# Exploring a minibinder's interface with an Lrp family regulator

The starting design is a 69-residue minibinder that lays two helices against a DNA-binding transcriptional regulator of the Lrp family.

Target sequence: MSDDAPDWTFKDRDTVILSELAADPQRSSRELTKILAEKHDIDVSHVTVSETIRRMREEGVFREAIVPNEKYYTFALFEFKFDPEHFADEWHDAMVSIRDDAHTLFYFLSDGEYQWKSVMMFESPEAQSKWIHEFYKHHGKVVSNLRNSAVHNVLKFRTDPELFERLGGE

Starting binder: GPSRPERLQQRVVDVNFAVYLPALRRYERARRRHRRGEIGDDEYRRAKREYEVAAHINNRAIIEALRAD

The two are predicted to dock like this:
Amino acid sequence: MSDDAPDWTFKDRDTVILSELAADPQRSSRELTKILAEKHDIDVSHVTVSETIRRMREEGVFREAIVPNEKYYTFALFEFKFDPEHFADEWHDAMVSIRDDAHTLFYFLSDGEYQWKSVMMFESPEAQSKWIHEFYKHHGKVVSNLRNSAVHNVLKFRTDPELFERLGGE
Amino acid sequence: GPSRPERLQQRVVDVNFAVYLPALRRYERARRRHRRGEIGDDEYRRAKREYEVAAHINNRAIIEALRAD
């Protein structure tokens, strides 16, 4: 994984393609070409659209994932507060264990009292409880507190075109 | 001598002890005193901002070490 500046320079067309693809990732390049022409007044061949998407995917411009629907599973936000007294000995093993856990969907650091946060998904509330128990058993020294919140609904899961327009003004 | 990953992991520990923990303790103290009315908003906000900077520095050290894994 590279720390270098991004290799991809967005054109206006690229943000439109990403927006329409994000709205329905199963759209074919021919469907996208039609939408570009009819909705956006962009006249390009379907081969150009297909090639653009392929290159964006290869360059890692966007992420692709299948995320299970929370109504079928136990979906939760976890927040972890470090124990300053044990941080030096335990931080790396604990962080890697969360990063590499199959239940972890998102994992990030933030400011505030609960510096580590993850979004996790479990087959059942019982599996979540077992995970919490095992996590404390193995890494409880580094975590002075753990709190979790059920995610009952995902109210938005898309990228709006306006976001790309704002970011594209780089 | 220690490897680059080992040096970066040690830097996380050093930053946590020297930068993050002192700022956290000052912020926690300021928050308690502010709730009790013993300090004003400006002093509280200054401690909070210093903590936020320290947390950012700590997070960058962690990320750098994890990238070296």

The binder's first helix runs along the target's P84, F87, A88 and W91, with salt bridges to E85 and E113. Its second helix covers target M95 and L109, and its last residue, D69, reaches target H92 and R99. All structures and effects described here come from computation, not from experiment.

Mutations are always in the binder, and each design is built on the running best and compared with it.

## Design 1

Q: Binder V13 rests on target A88 and L66 on target M95, while E28 and E52 lack steady contacts. Is predicted binding gained or reduced with V13->H, E28->V, E52->W and L66->W?

A: Reduced. No reliable bound arrangement emerges, so crowding by the larger residues at 13 and 66 is only a guess.

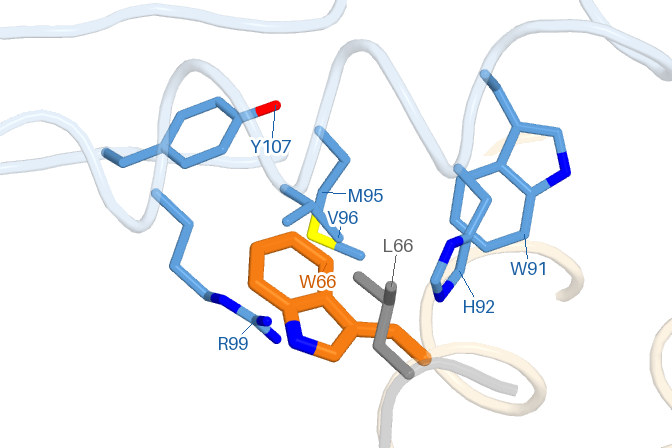
L66->W near target M95 and R99, with the old side chain gray, the new one orange and target residues blue. Dashes in these pictures mark polar contacts in a single prediction; the text counts only contacts that most of the models share.

## Design 2

Q: Binder Y20 hydrogen-bonds to target Q115, I63 and L66 touch target L109 and M95 respectively, and A55 has no steady partner. Would Y20->M, A55->I, I63->V and L66->I be a step backward?

A: No, the prediction is more like standing still. M20 loses the hydrogen bond and V63 only grazes target L109, while I66 keeps its contact. Gains may compensate: I55 reaches target G112, and N16 hydrogen-bonds to the target's P84 backbone.

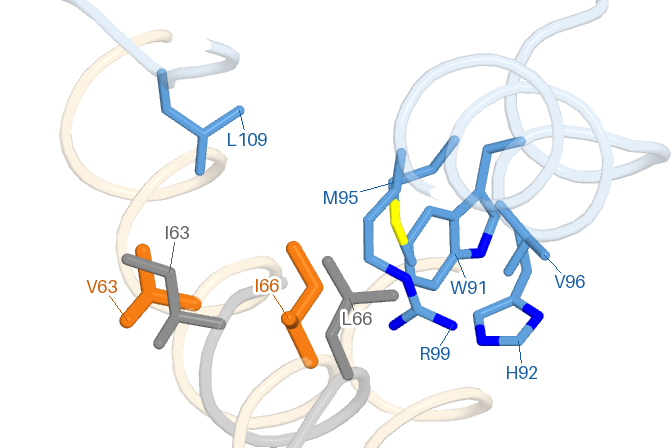
L66->I and I63->V beside target M95 and L109.

## Design 3

Q: Binder N59 hydrogen-bonds to the target's S110 backbone, while A65, L66 and D69 face the target helix spanning W91 to R99. Weaker or stronger: the binder with N59->E, A65->G, L66->Y and D69->M?

A: Weaker, by prediction, and its placement is uncertain. Methionine cannot keep D69's salt bridge, and glycine may loosen the helix.

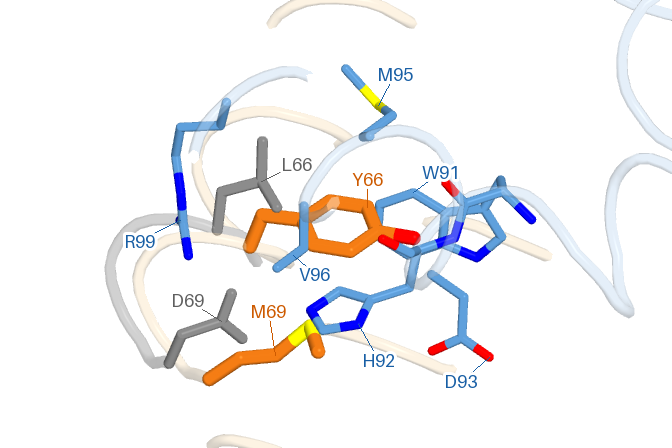
L66->Y and D69->M laid onto the earlier pose, near target H92, M95 and R99.

## Design 4

Q: Y51, in the binder's second helix, just brushes target G112, E113 and Q115. Does Y51->W strengthen the binder's hold?

A: Yes, it strengthens predicted binding and becomes the running best. W51 settles against target G112 and E113, probably because its larger ring covers a loop that tyrosine hardly reaches.

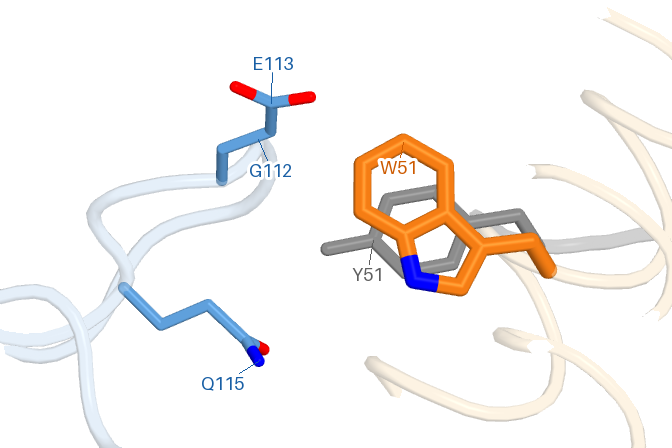
Y51->W beside target G112, E113 and Q115.

## Design 5

Q: Binder V12 touches target F87 and W91, R60 pairs with target D4, and L66 meets target W91 and M95. Is predicted binding gained or reduced with V12->M, R60->I and L66->V?

A: Greatly reduced, with no trustworthy pose. Removing a salt bridge while reshaping two hydrophobic contacts leaves several possible causes.

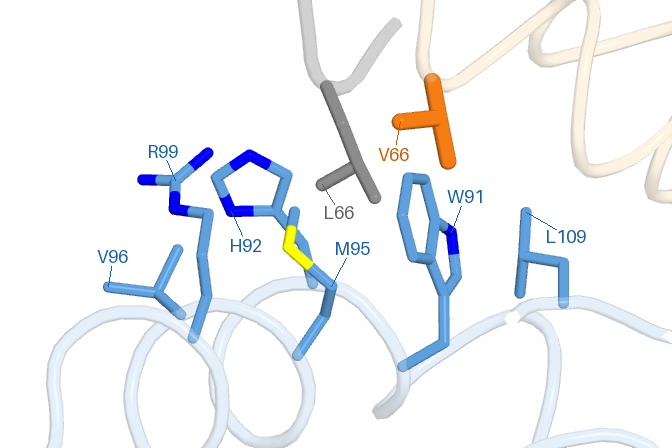
L66->V near target W91 and M95.

## Design 6

Q: Binder I62 nestles among target F87, W91, M95 and L109. Would I62->E be a step backward?

A: Yes, modelled binding worsens. E62 gains a hydrogen bond to target W116 but loses target F87 and L109. That bond probably cannot repay the cost of putting a charge in a hydrophobic pocket.

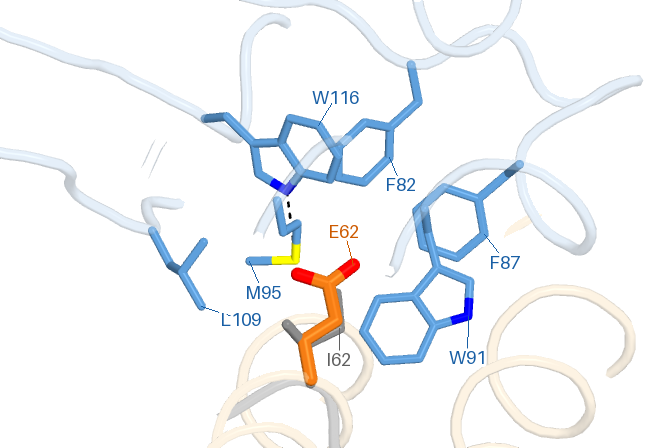
I62->E among target F87, W91, M95, L109 and W116.

## Design 7

Q: Binder Y20 and N59 hydrogen-bond to target Q115 and S110 respectively, and N58 skims target F82 and F87. Weaker or stronger: the binder with Y20->S, N58->Y and N59->D?

A: Far weaker in the prediction, which finds no dependable placement. Serine is likely too short to replace tyrosine, and aspartate lacks asparagine's hydrogen-bond donor, though neither change is tested alone.

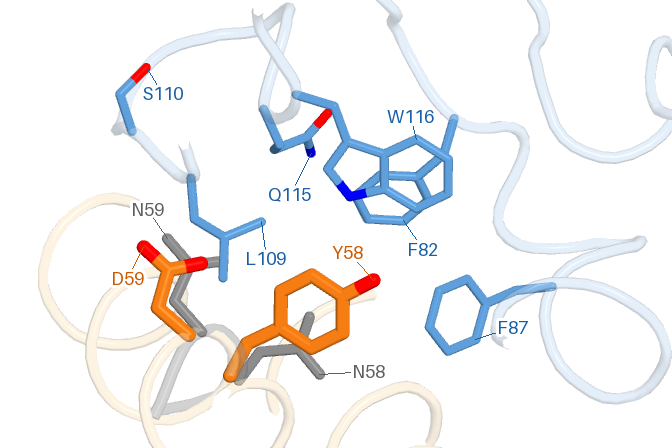
N59->D and N58->Y near target F82, F87 and S110.

## Design 8

Q: Binder L21 leans on target P84, N59 on target L109 and S110, and D69 on target H92 and R99. Do L21->I, N59->L and D69->H strengthen the hold?

A: No, computed binding gets much weaker and the pose is unresolved. Giving up both a hydrogen bond to the backbone and a salt bridge is a plausible cause.

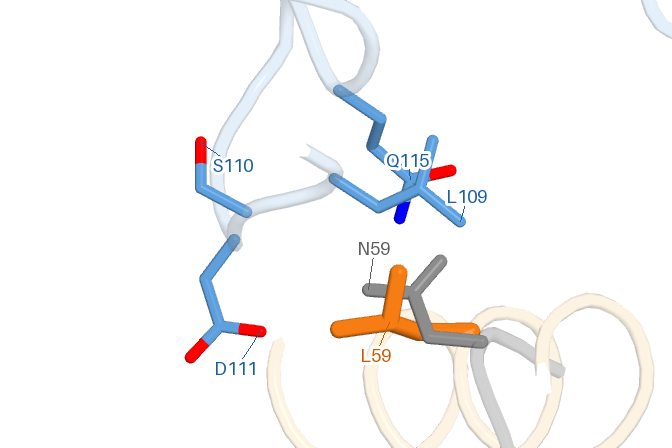
N59->L beside target L109 and S110.

## Design 9

Q: Binder A55 makes only glancing contact with target Q115. Is predicted binding gained or reduced with A55->R?

A: Reduced, although the target's acidic D111 and E113 lie nearby. Without a reliable pose, contacts cannot explain why.

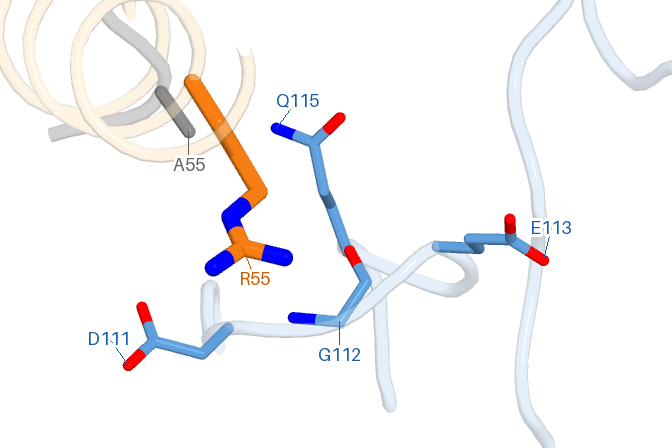
A55->R near target D111, E113 and Q115.

## Design 10

Q: Binder N16 touches target F87, I62 occupies the hydrophobic pocket, and R67 pairs with target D4. Would N16->A, I62->M and R67->N be a step backward?

A: Yes, predicted binding worsens. A16 retains its contact and M62 adds target F82 and W116, while the salt bridge disappears. Touching more residues need not mean fitting better, and the cause remains unclear.

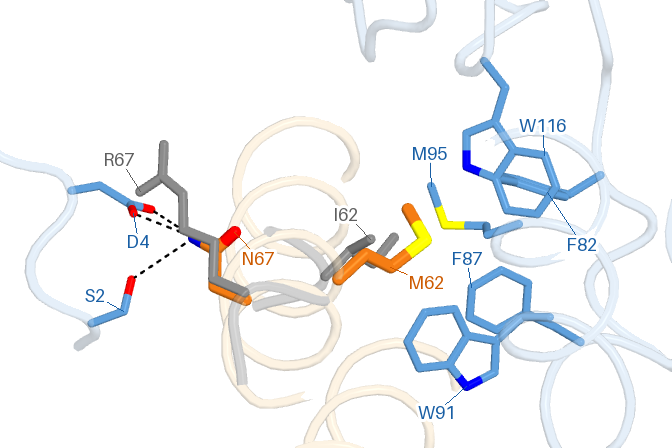
I62->M and R67->N with target D4, F82, W91 and W116.

## Design 11

Q: Binder N16 meets target F87, Y20 meets target F82 and Q115, A55 grazes that same glutamine, and R45 has no steady partner. Weaker or stronger: the binder with N16->V, Y20->F, R45->D and A55->Q?

A: Weaker, as modelled. Q55 reaches target D111 and hydrogen-bonds to the G112 backbone, but F20 loses target Q115. Binder V12 and W51 also slip off target F87 and G112 respectively, so the losses may outweigh the gains.

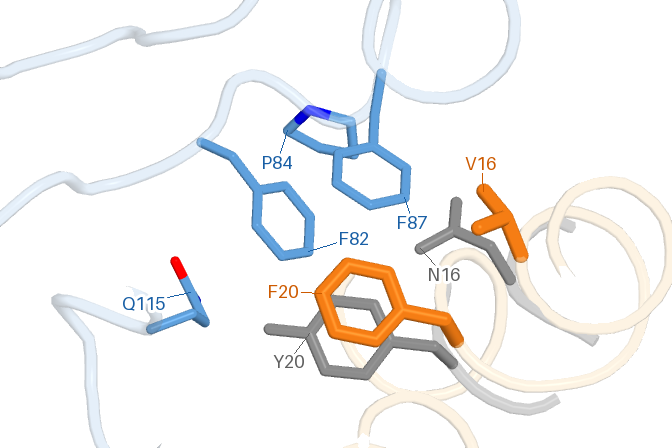
Y20->F and N16->V near target F82, F87 and Q115.

## Design 12

Q: Binder A65 sits at the edge of target W91. Does A65->V strengthen the hold?

A: No, predicted binding stays roughly where it was, so alanine remains. Valine does rest against target W91, but this peripheral contact seems to add little.

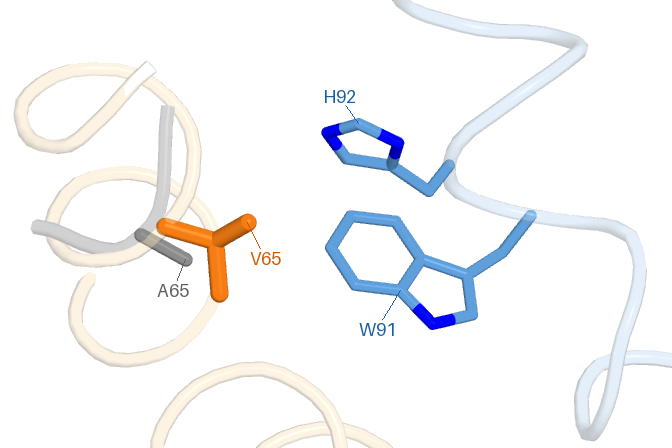
A65->V beside target W91 and H92.

## Design 13

Q: Binder N16 contacts target F87, L66 covers target W91 and M95, and D69 engages target H92 and R99. Is predicted binding gained or reduced with N16->V, L66->K and D69->S?

A: Sharply reduced, with no convincing bound arrangement. Adding a positive charge near target R99 while removing its acidic partner is probably unfavorable.

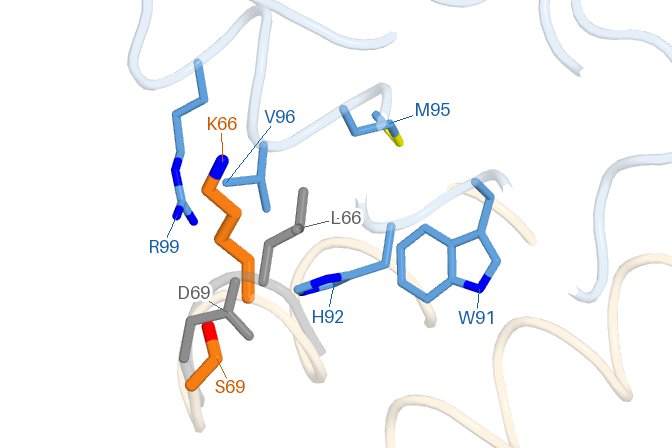
L66->K and D69->S laid onto the earlier pose, near target H92, M95 and R99.

## Design 14

Q: Binder Q9 lies against target W91 and H92, A55 brushes target Q115, and N58 hardly reaches target F82 and F87. Would Q9->R, A55->L and N58->H be a step backward?

A: No, a large predicted step forward, and all three join the running best. R9 keeps the same partners, L55 fits against target D111 and Q115, and H58 engages both phenylalanines. Filling loose spaces may explain the gain, but no single mutation can claim it.

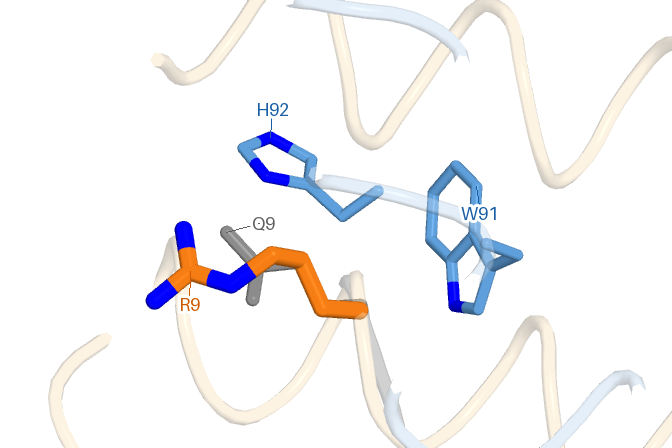
Q9->R beside target W91 and H92.

## Design 15

Q: Binder R9 touches target W91 and H92, L66 touches target M95, and R67 and D69 form salt bridges with target D4 and R99 respectively. Weaker or stronger: the binder with R9->L, L66->M, R67->W and D69->L?

A: Much weaker, by prediction. L9, M66 and L69 all still contact the target helix, but both salt bridges vanish. Hydrophobic contact seems a poor substitute for charge pairing here.

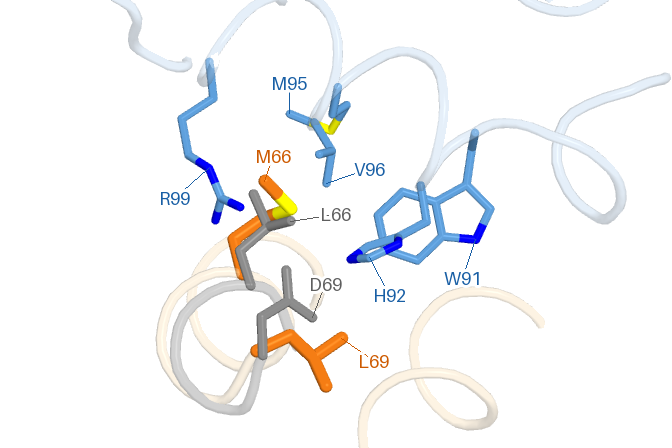
L66->M and D69->L near target H92, M95 and R99.

## Design 16

Q: E64, in the binder's second helix, makes no lasting target contact. Does E64->A strengthen the hold?

A: No, computed binding is about the same, and the mutation is not kept. Alanine finds no partner either, as expected outside the interface.

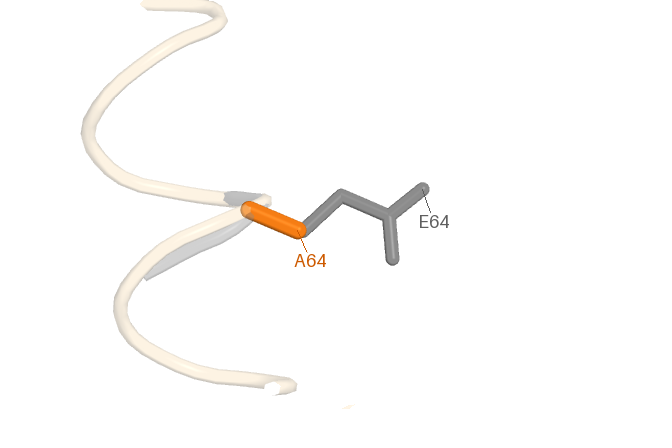
E64->A, with no target residue close enough to draw.

## Design 17

Q: Binder F17 touches target E85 and A88, L24 touches target P84, I62 sits in the pocket, and R67 pairs with target D4. Is predicted binding gained or reduced with F17->N, L24->H, I62->T and R67->E?

A: Gained, making this the running best. H24 stays on target P84, and T62 on target W91, M95 and L109. Yet N17 and E67 lose their partners, and binder E28 approaches the like-charged target E113. The contacts do not explain this improvement.

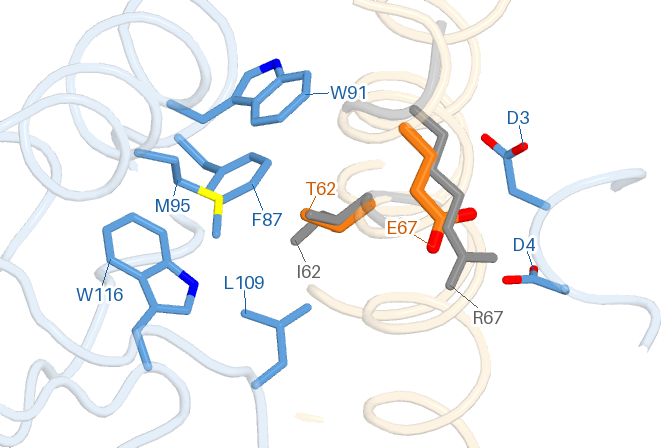
I62->T and R67->E with target D4, W91, M95 and L109.

## Design 18

Q: Binder L66 rests on target M95. Would L66->H be a step backward?

A: Yes, predicted binding worsens, even though H66 keeps that contact and adds a hydrogen bond to target R99. Nonpolar leucine probably suits the methionine surface better than a polar ring does.

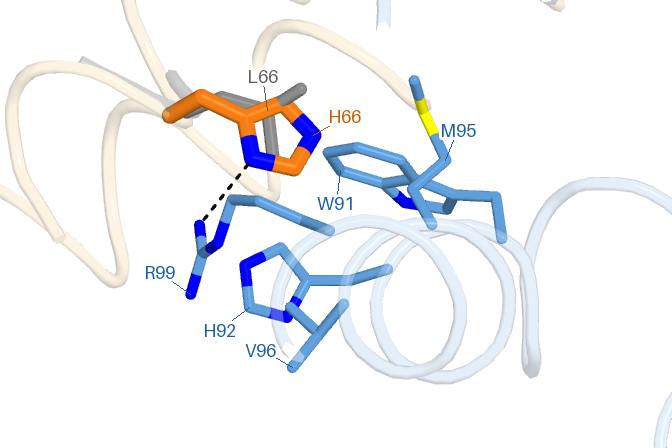
L66->H beside target M95 and R99.

## Design 19

Q: Binder R9 meets target W91 and H92, H58 meets target F82 and F87, and D69 bonds with target H92 and R99. Weaker or stronger: the binder with R9->K, H58->Q and D69->N?

A: Far weaker, as computed. K9 keeps its partners, but Q58 loses target F82, N16 loses target P84, and N69 gives up its hydrogen bond and salt bridge. New contacts from binder L55 to target F82 and binder L66 to target W91 apparently cannot compensate.

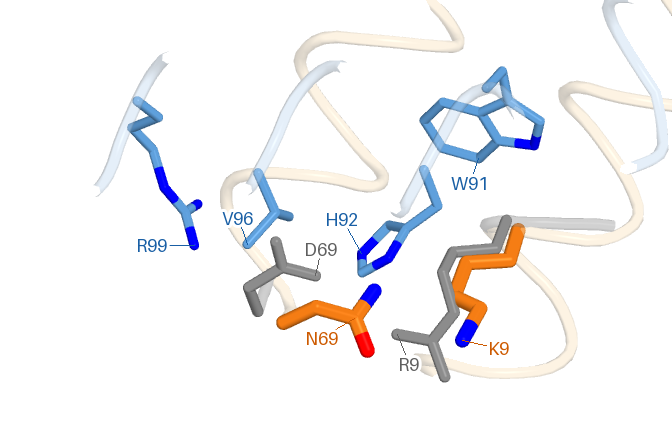
R9->K and D69->N near target W91, H92 and R99.

## The overall best

Design 17 is the overall best, with far better predicted binding than the start. It carries Q9->R, F17->N, L24->H, Y51->W, A55->L, N58->H, I62->T and R67->E.

Final binder: GPSRPERLRQRVVDVNNAVYLPAHRRYERARRRHRRGEIGDDEYRRAKREWEVALHIHNRATIEALEAD

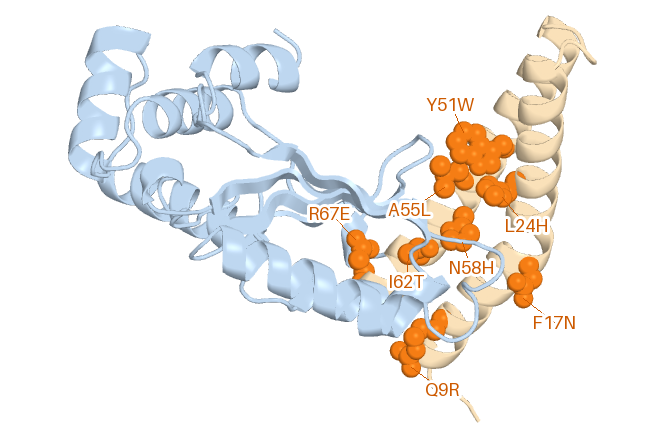
The final complex, with the target pale blue, the binder pale orange and side chains that differ from the start as orange spheres.

## What this target wants

The predictions favor close coverage of the target's hydrophobic patch of F82, F87, W91, M95 and L109. The binder supplies this with V12, Y20, H58, I63, L66 and an uncharged, branched residue at 62, either isoleucine or threonine. Tryptophan at 51, against the target's G112 loop, is the only gain traced to a single mutation. R9, L55 and H58 are favored as a group.

Around that patch, the favored designs keep hydrogen bonds from Y20 to target Q115 and from N59 to the target's S110 backbone. They also keep salt bridges from R25, R31 and D69 to target E85, E113 and R99 respectively. Every design replacing N59 or D69 fares worse, though always alongside other mutations, whereas R67's salt bridge appears dispensable.

The predictions argue against glutamate at 62, arginine at 55 and histidine at 66. At both 62 and 66, a new hydrogen bond comes with weaker modelled binding, so matching the hydrophobic surface seems to matter more than adding a polar contact.